The site on this target, a RimI-like ribosomal protein S18 acetylase from the Terrabacteria group, poses a mixed chemical problem. Nonpolar side chains on its strands lie beside loops offering an aspartate, glycines and backbone polar groups. A binder has to cover the greasy patches without leaving the polar groups stripped of water and unpaired.

Target sequence: MTTPEASPSTNPSQRPATPADDSTVFAIDVEHFDSPDAQRLRAAQRLEIDRAYGGDTEPGDKPTAESIAVFFVARDEDGTPLACGGLRVVQDGITEIKRMYVRPESRGSGVAAAMLRRLEEAAIDLGSPALVLETGNEQKRAIGFYEREGFSRIANFGPYVGAPLSICYSKVL

Starting minibinder, 71 residues: MMTREEAREAAKRFIRKGDREMAKKFAKGEVTLEEFLESLPSDLIRQAFLQLVESNGLEFVLDAVKEELSK

Predicted structure:
């Protein structure tokens, strides 16, 4: 009698990305907010955030295809979506980053910084003198990233005024 | 950290968004920085402009404003 072998306990060797991880090749392109890949990335982000906060606690109106001025998806050479991000116009032509997300397996690869640069270029093309954003006060990776990328803490704005879990940032363009 | 050229272009973008007559007064020293900030249309624009001034110095920003107004 042959006992079935237990499935091999395989930890595929997924190394954490190193700081000099420039070997990841990706392209960032304009994409419709509601494309299938954009929807999947935004759903993945929603799931991570909702787990962290026990549900949907996002202040204000959620972005829609109609309210997003521009949306981007980053893909590797095989066409696999890695990250997304978009811009919404807020007060007097200032633009806000919305739905900035990098899949866990792509973190540390440089794709977040590249996405931010593409969003900055798009904001400049829209005539925006600054980028603003909101993030959760416990989102330490996001906070560290934006501060390294030259964002500074500002008073909460718009729907975030009075929201105790929100902190807001600005970067002059 | 912004480069000097990036900061100059940033200052010019604020002027393109704003009231040109108020920008002229600011460039001439006829209004203070505080008066100019109060003339800007939103708290976000005010905070961003102040951040630019704090990072680069008032004289640098004024020179960029003057350059933009001369176009």
């Amino acid at each position: 009698m042959t006992t079935p072998e237990a499935s091999p306990s395989t930890n595929p060797s997924q190394r954490p990305a190193t700081p000099a991880d420039d070997s990841t090749v990706f392209a960032i392109d304009v994409e419709h907010f509601d494309s299938p890949d954009a929807q999947r990335l935004r759903a993945a982000q929603r799931l991570e955030i909702d787990r962290a906060y026990g549900g949907d606690t996002e202040p204000g109106d959620k972005p829609t295809a109609e309210s997003i001025a521009v949306f981007f998806v980053a893909r590797d050479e095989d066409g696999t979506p890695l990250a997304c991000g978009g811009l919404r116009v807020v007060q007097d032509g200032i633009t806000e980053i919305k739905r900035m997300y990098v899949r866990p397996e792509s973190r540390g690869s440089g794709v977040a910084a590249a996405m931010l640069r593409r969003l900055e270029e798009a904001a400049i093309d829209l005539g925006s003198p600054a980028l603003v954003l909101e993030t959760g006060n416990e989102q330490k990776r996001a906070i560290g990233f934006y501060e390294r990328e030259g964002f500074s803490r500002i008073a909460n704005f718009g729907p975030y005024v009075g929201a105790p879990l929100s902190i807001c940032y600005s970067k002059v363009l | 950290m912004m480069t000097r050229e990036e900061a100059r272009e940033a200052a010019k973008r604020f002027i393109r968004k704003g009231d040109r007559e108020m920008a002229k007064k600011f460039a001439k020293g006829e209004v203070t920085l505080e008066e100019f900030l109060e003339s800007l249309p939103s708290d976000l624009i005010r905070q961003a402009f102040l951040q630019l001034v704090e990072s680069n110095g008032l004289e640098f920003v004024l020179d960029a404003v003057k350059e933009e107004l001369s176009k």

All structures and binding outcomes here are computational predictions, not experimental measurements. Each variant is built on the incumbent, the best design so far, and compared with it. Residues numbered up to 71 belong to the binder, and those from 90 upward to the target.

## Variant 1

L44→Y/Q51→E changes helix 4, where L44 rests against target Q91, I94, V132 and F157, and Q51 grazes S152, S170 and V172. The variant ranks far below the starting design and has no reliable pose. Tyrosine may be too bulky for the leucine's site, though the new charge could also matter.

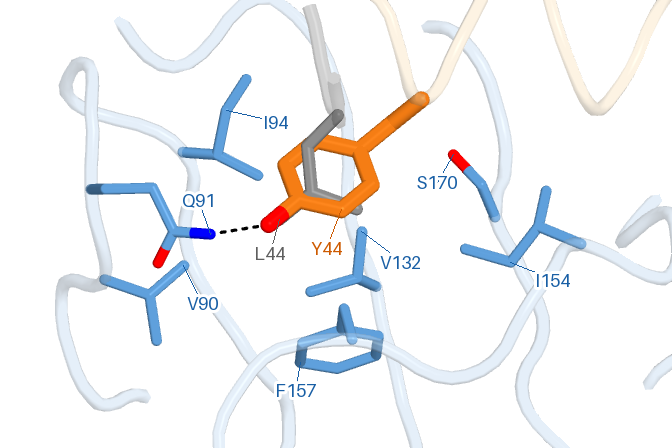
L44→Y near target Q91, I94, V132 and F157, with the old side chain gray, the new one orange and target residues blue. Each close-up shows one of several predicted models, with close polar atoms joined by dashes; some don't hold up in repeat predictions, and the text doesn't count them.

## Variant 2

In K17→Y/L52→F, the helix 1 lysine being replaced touches target G127 and P129, and the helix 4 leucine touches V172. The pair is expected to enhance affinity greatly and becomes the incumbent. Y17 lies across D92, G93 and P129, F52 stays on V172, and binder R13 gains contacts with G127 and S128, including a hydrogen bond to the S128 backbone. The rings plausibly cover more surface, but this variant cannot divide the credit.

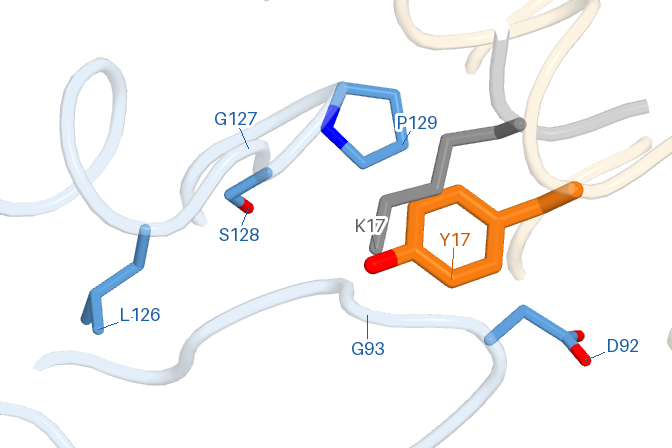
K17→Y beside target D92, G93, G127 and P129.

## Variant 3

F14→G/F52→V replaces two rings: F14 in helix 1 contacts target P129 and V172, and F52 also meets V172. This is expected to be a much weaker binder, and the model cannot place it confidently. The nonpolar cover over V172 is probably lost, and glycine may also loosen the helix.

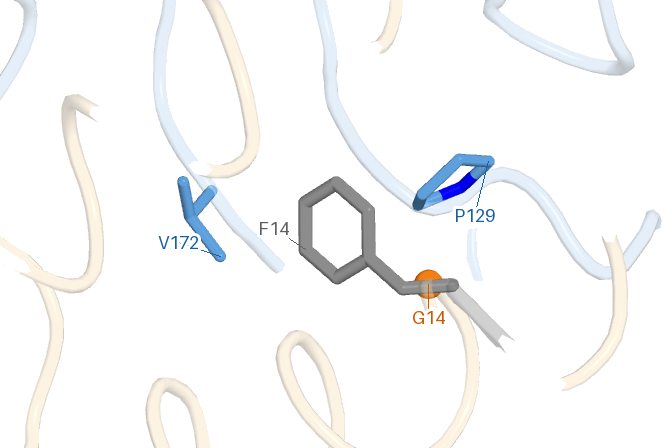
F14→G near target P129 and V172, with the variant laid onto the earlier design's pose.

## Variant 4

Y17→R/K28→S alters the tyrosine on target D92, G93 and P129, and a helix 2 lysine with no lasting target contact. It ranks about level with the incumbent, which stays. R17 still touches G93 and P129 and hydrogen-bonds to the backbones of D92 and G127, while binder M2, R13 and I45 each lose a contact. Polar bonds may be able to substitute for the ring here.

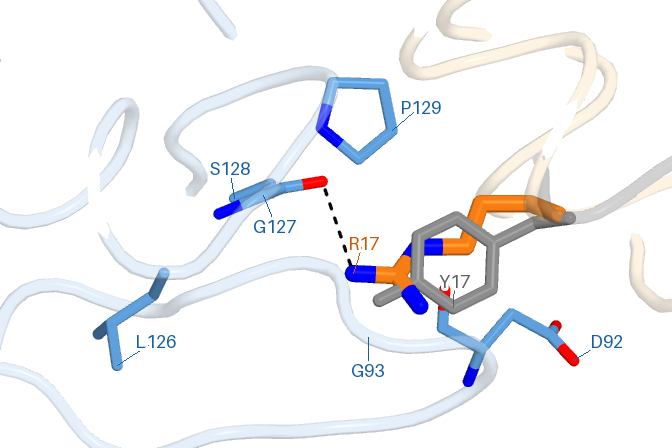
Y17→R among target D92, G93, G127 and P129.

## Variant 5

The mutations are F14→H/L44→Y, at the ring on target P129 and V172 and the leucine on I94, V132 and F157. The result scores far below the incumbent, with no dependable pose. Both mutations put polar atoms against nonpolar surface, so either could be responsible.

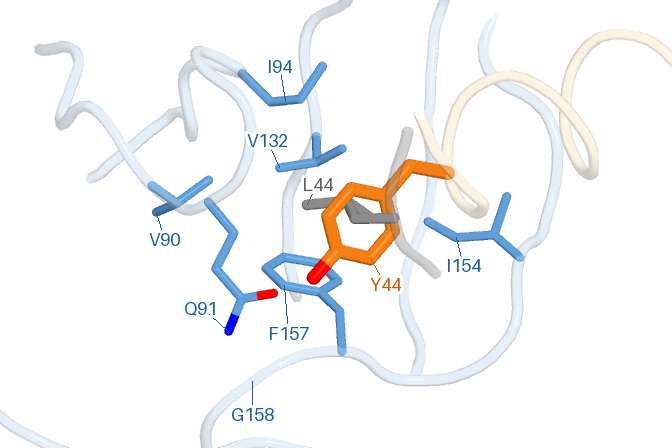
L44→Y facing target I94, V132 and F157.

## Variant 6

F14→L/P41→V changes the ring on target P129 and V172, along with a loop proline touching D92. Affinity is expected to drop sharply. L14 reaches only P129, V41 makes no stable contact, and binder M2 and R13 lose contacts too. Leucine seems too small to span both of the ring's partners, and removing the proline may also reshape the loop.

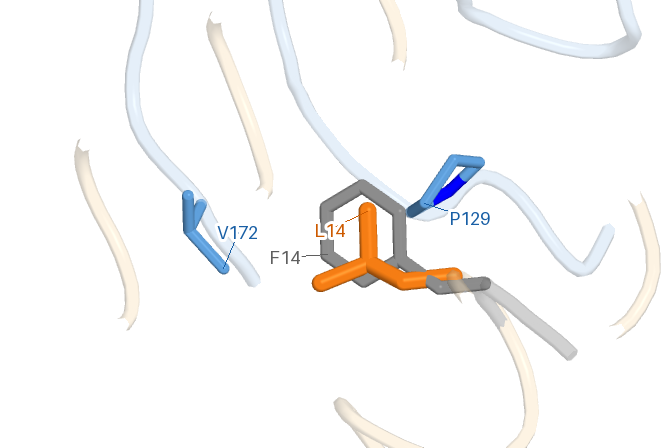
F14→L beside target P129 and V172.

## Variant 7

Y17→Q/Q47→W replaces the tyrosine on target D92, G93 and P129 and a helix 4 glutamine that contacts I154 and A155, hydrogen-bonding to the A155 backbone. The variant ranks lower. Q17 touches only P129, and W47 keeps the packing without the bond. Binder S42 gains Q91, but Q51 loses its bond to the S170 backbone. Extra bulk apparently does not repay the missing interactions.

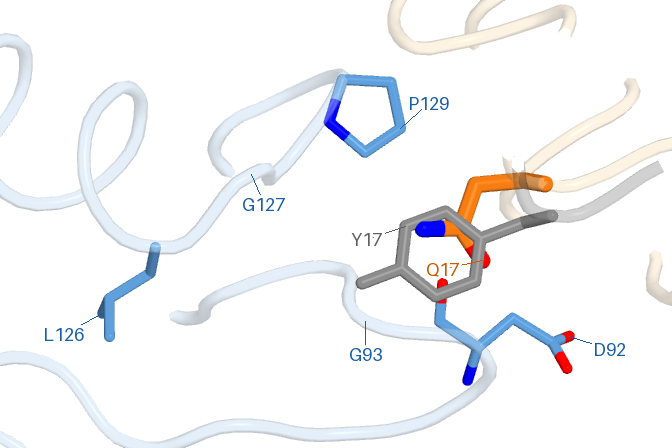
Y17→Q near target D92, G93 and P129.

## Variant 8

R13→H/Q47→L changes two hydrogen-bonding residues. R13 in helix 1 runs along target I124, G127, S128, P129 and L173, bonding to the S128 and L173 backbones, while Q47 bonds to the A155 backbone. The variant ranks far worse, and its placement is uncertain. Histidine lacks arginine's reach and leucine has no polar tip, so both anchors may be lost.

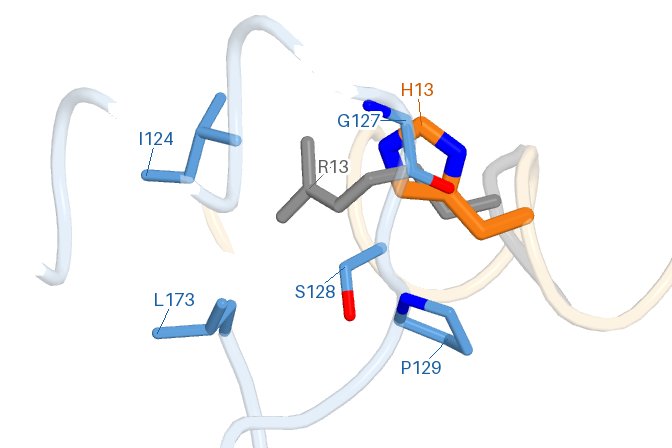
R13→H near target I124, G127, S128, P129 and L173.

## Variant 9

A10→K/L44→E puts charges at a helix 1 alanine that brushes target V172 and L173 and at the leucine on I94, V132 and F157. A much weaker binder is expected, and no convincing pose emerges. Burying a carboxylate among nonpolar residues is likely costly, and the lysine may crowd its neighbours.

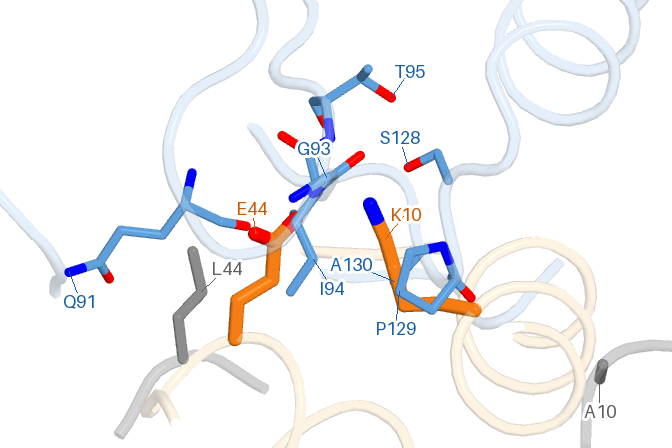
L44→E and A10→K with target I94, P129 and A130, the variant laid onto the earlier design's pose.

## Variant 10

Y17→R/F52→L revisits the tyrosine on target D92, G93 and P129 and the ring on V172. It scores far below the incumbent. R17 now bonds to the G127 and S128 backbones, and L52 still touches V172. Binder A10 gains L173, but R13 loses its hold on G127 and S128. Since R17 is tolerated in variant 4, F52→L is the likelier cause, perhaps because the larger ring helps seat the binder.

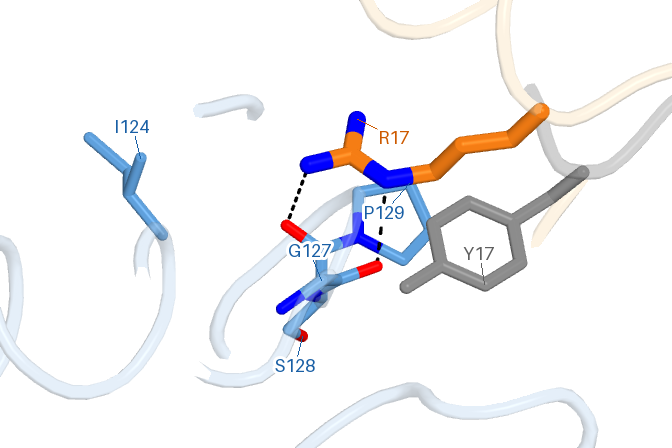
Y17→R near target G127, S128 and P129, with the old binder laid onto the new pose.

## Variant 11

In helix 4, I45→W/Q51→N replaces an isoleucine on target D92 and I94 and a glutamine that touches S170 and V172, bonding to both the side chain and backbone of S170. The pair is expected to reduce affinity. W45 bonds to the D92 backbone and contacts I94 and P129, while N51 keeps only the backbone bond. Binder M2 and R13 also lose contacts. The amide may be too short, or the indole may displace the binder.

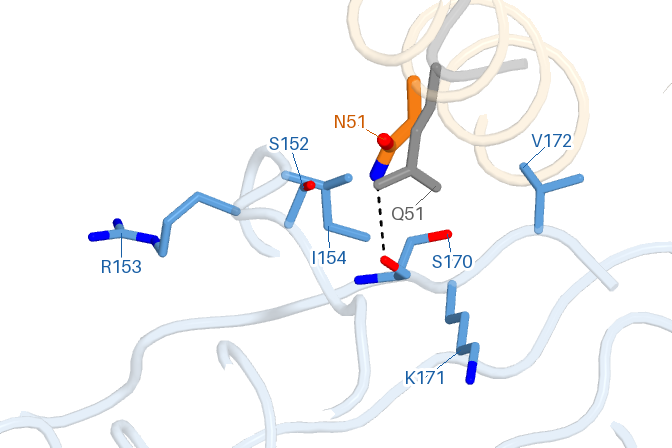
Q51→N beside target S170 and V172.

## Variant 12

M2→W/S42→N changes two loop residues, M2 on target V172 and S42, which hydrogen-bonds to D92. The variant ranks worse. W2 adds L173, and N42 keeps the bond while adding Q91, but binder R13, I45 and Q47 lose contact with L173, D92 and A155 respectively. Local gains seem to come at the expense of fit elsewhere.

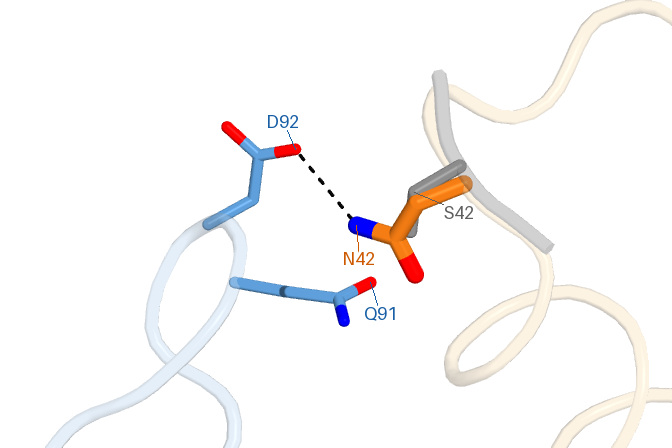
S42→N next to target Q91 and D92.

## Variant 13

M2→F/Y17→N swaps the methionine on target V172 and the tyrosine on D92, G93 and P129. Predicted affinity is essentially unchanged, so the incumbent stays. F2 covers V172 and L173, N17 touches only D92, and binder R13 loses its packing against L173. A gain at position 2 could be offsetting a loss at 17, or both could be neutral.

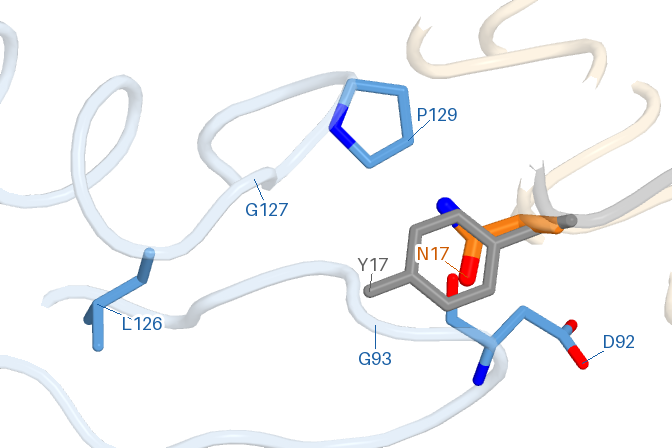
Y17→N near target D92, G93 and P129.

## Variant 14

Y17→F/S42→M removes two hydroxyls, from the ring on target D92, G93 and P129 and from the serine bonded to D92. This is expected to be a weaker binder. F17 keeps the tyrosine's partners, while M42 touches Q91 and D92 with no hydrogen bond. Binder R13 and P41 each lose a contact. Leaving the aspartate without its donor is a plausible cost.

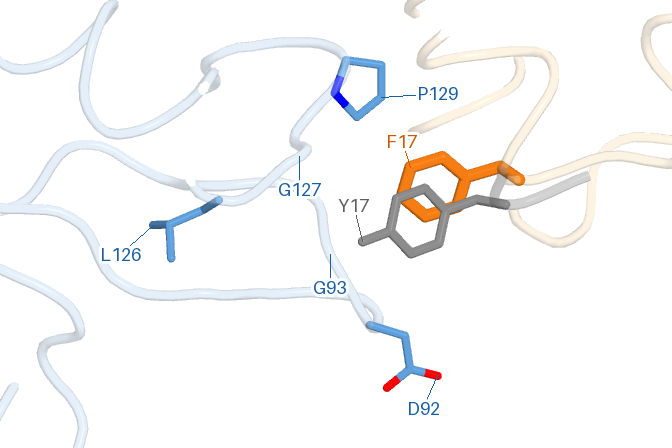
Y17→F against target D92, G93 and P129.

## Variant 15

R13→S/F14→V shortens the arginine stretching from target I124 to L173 and its neighbour on P129 and V172. The variant ranks far lower, and the pose shifts. S13 retains only a bond to the L173 backbone, and V14 has no persistent contact. Binder S42 and I45 gain contacts as M2 and Y17 lose some. Helix 1 probably needs long or large side chains here to hold its position.

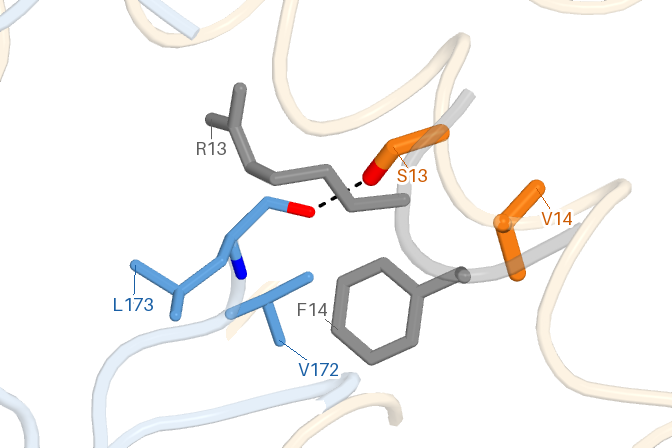
R13→S and F14→V near target V172 and L173, with the old binder laid onto the new pose.

## Variant 16

M2→F/I45→L acts on the methionine at target V172 and the isoleucine at D92 and I94. It scores above the incumbent and takes its place. F2 spans V172 and L173, and L45 contacts P129 instead. Binder S42 gains Q91, while Q51 packs less against S170. Better nonpolar fit is a reasonable inference, but neither mutation is tested alone.

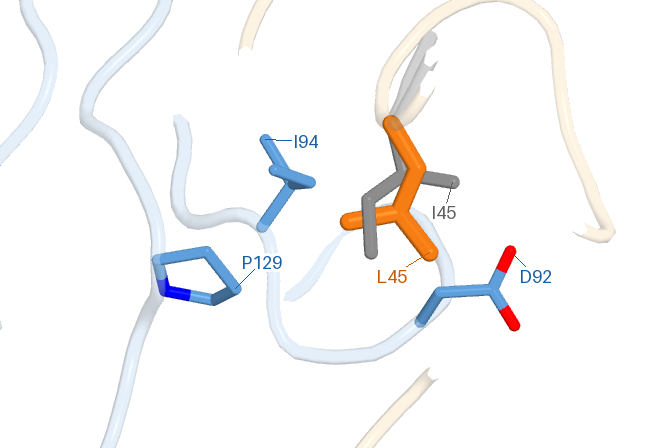
I45→L among target D92, I94 and P129.

## Variant 17

L44→F/A48→T enlarges two helix 4 residues, the leucine now on target I94 and F157 and an alanine skimming I94, A130 and V172. The pair is expected to reduce affinity severely, and the binder finds no clear pose. Phenylalanine is nonpolar, so shape may matter at 44 as well as polarity, although threonine could crowd the interface or strain the helix.

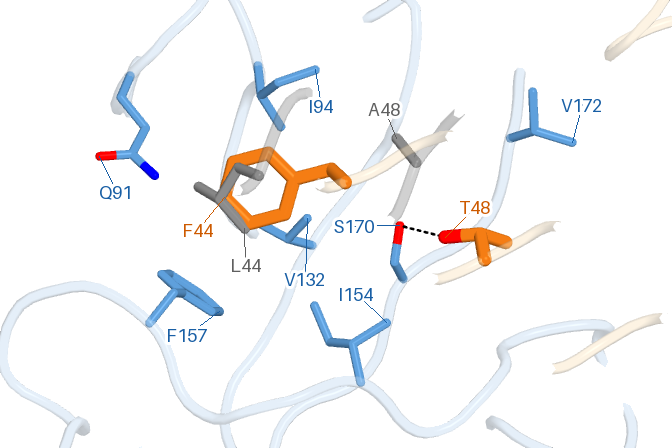
L44→F and A48→T facing target I94, V132, F157 and V172.

## Variant 18

R13→G/P41→V removes the arginine that lines target G127, S128 and P129 and bonds to the S128 and L173 backbones, together with the proline on D92. The variant ranks far worse. G13 only skims G127 and P129, V41 makes no lasting contact, and binder S42 loses Q91. The missing arginine bonds are a likely cause, though P41→V also appears in variant 6, which likewise ranks far lower.

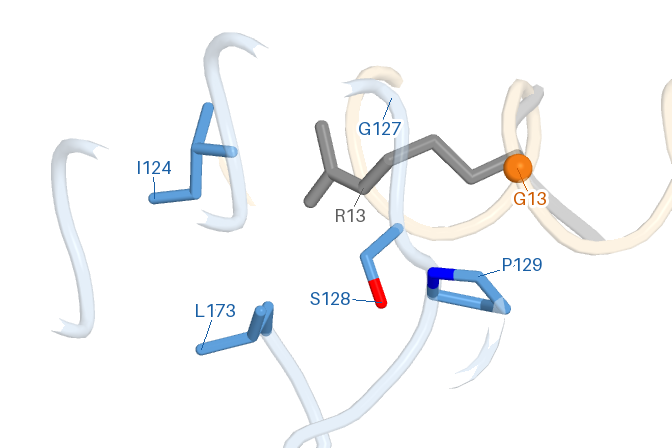
R13→G near target G127, S128, P129 and L173.

## What the target wants

The best design is variant 16, which carries M2→F, K17→Y, I45→L and L52→F. It ranks far above the start, and its predicted interface is confident.

Final sequence: MFTREEAREAAKRFIRYGDREMAKKFAKGEVTLEEFLESLPSDLLRQAFLQFVESNGLEFVLDAVKEELSK

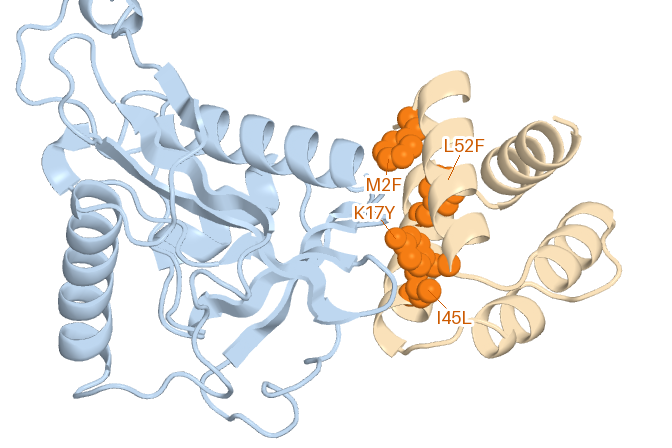
The whole final complex, with the target pale blue, the binder pale orange and side chains that differ from the start as orange spheres.

The predictions favor a nonpolar core with polar anchors around it. Phenylalanines at binder positions 14 and 52 cover target V172, with F14 also reaching P129. F2 extends the cover to L173, and L45 adds to it at P129. Leucine is favored at 44, against I94 and F157: every variant with a ring or charge there loses its pose, though always alongside another mutation.

For the polar groups, the predictions favor a long arginine at 13 bonding to the S128 and L173 backbones, glutamines at 47 and 51 for A155 and S170, and P41 with a small donor, S42, at D92. Position 17 is more forgiving, with arginine and asparagine each replacing tyrosine in a variant that ranks level.

The changes to avoid, on these paired comparisons, are shrinking residues 13, 14 or 52, adding bulk or charge at 44, and trading hydrogen bonds for nonpolar bulk at 42 or 47.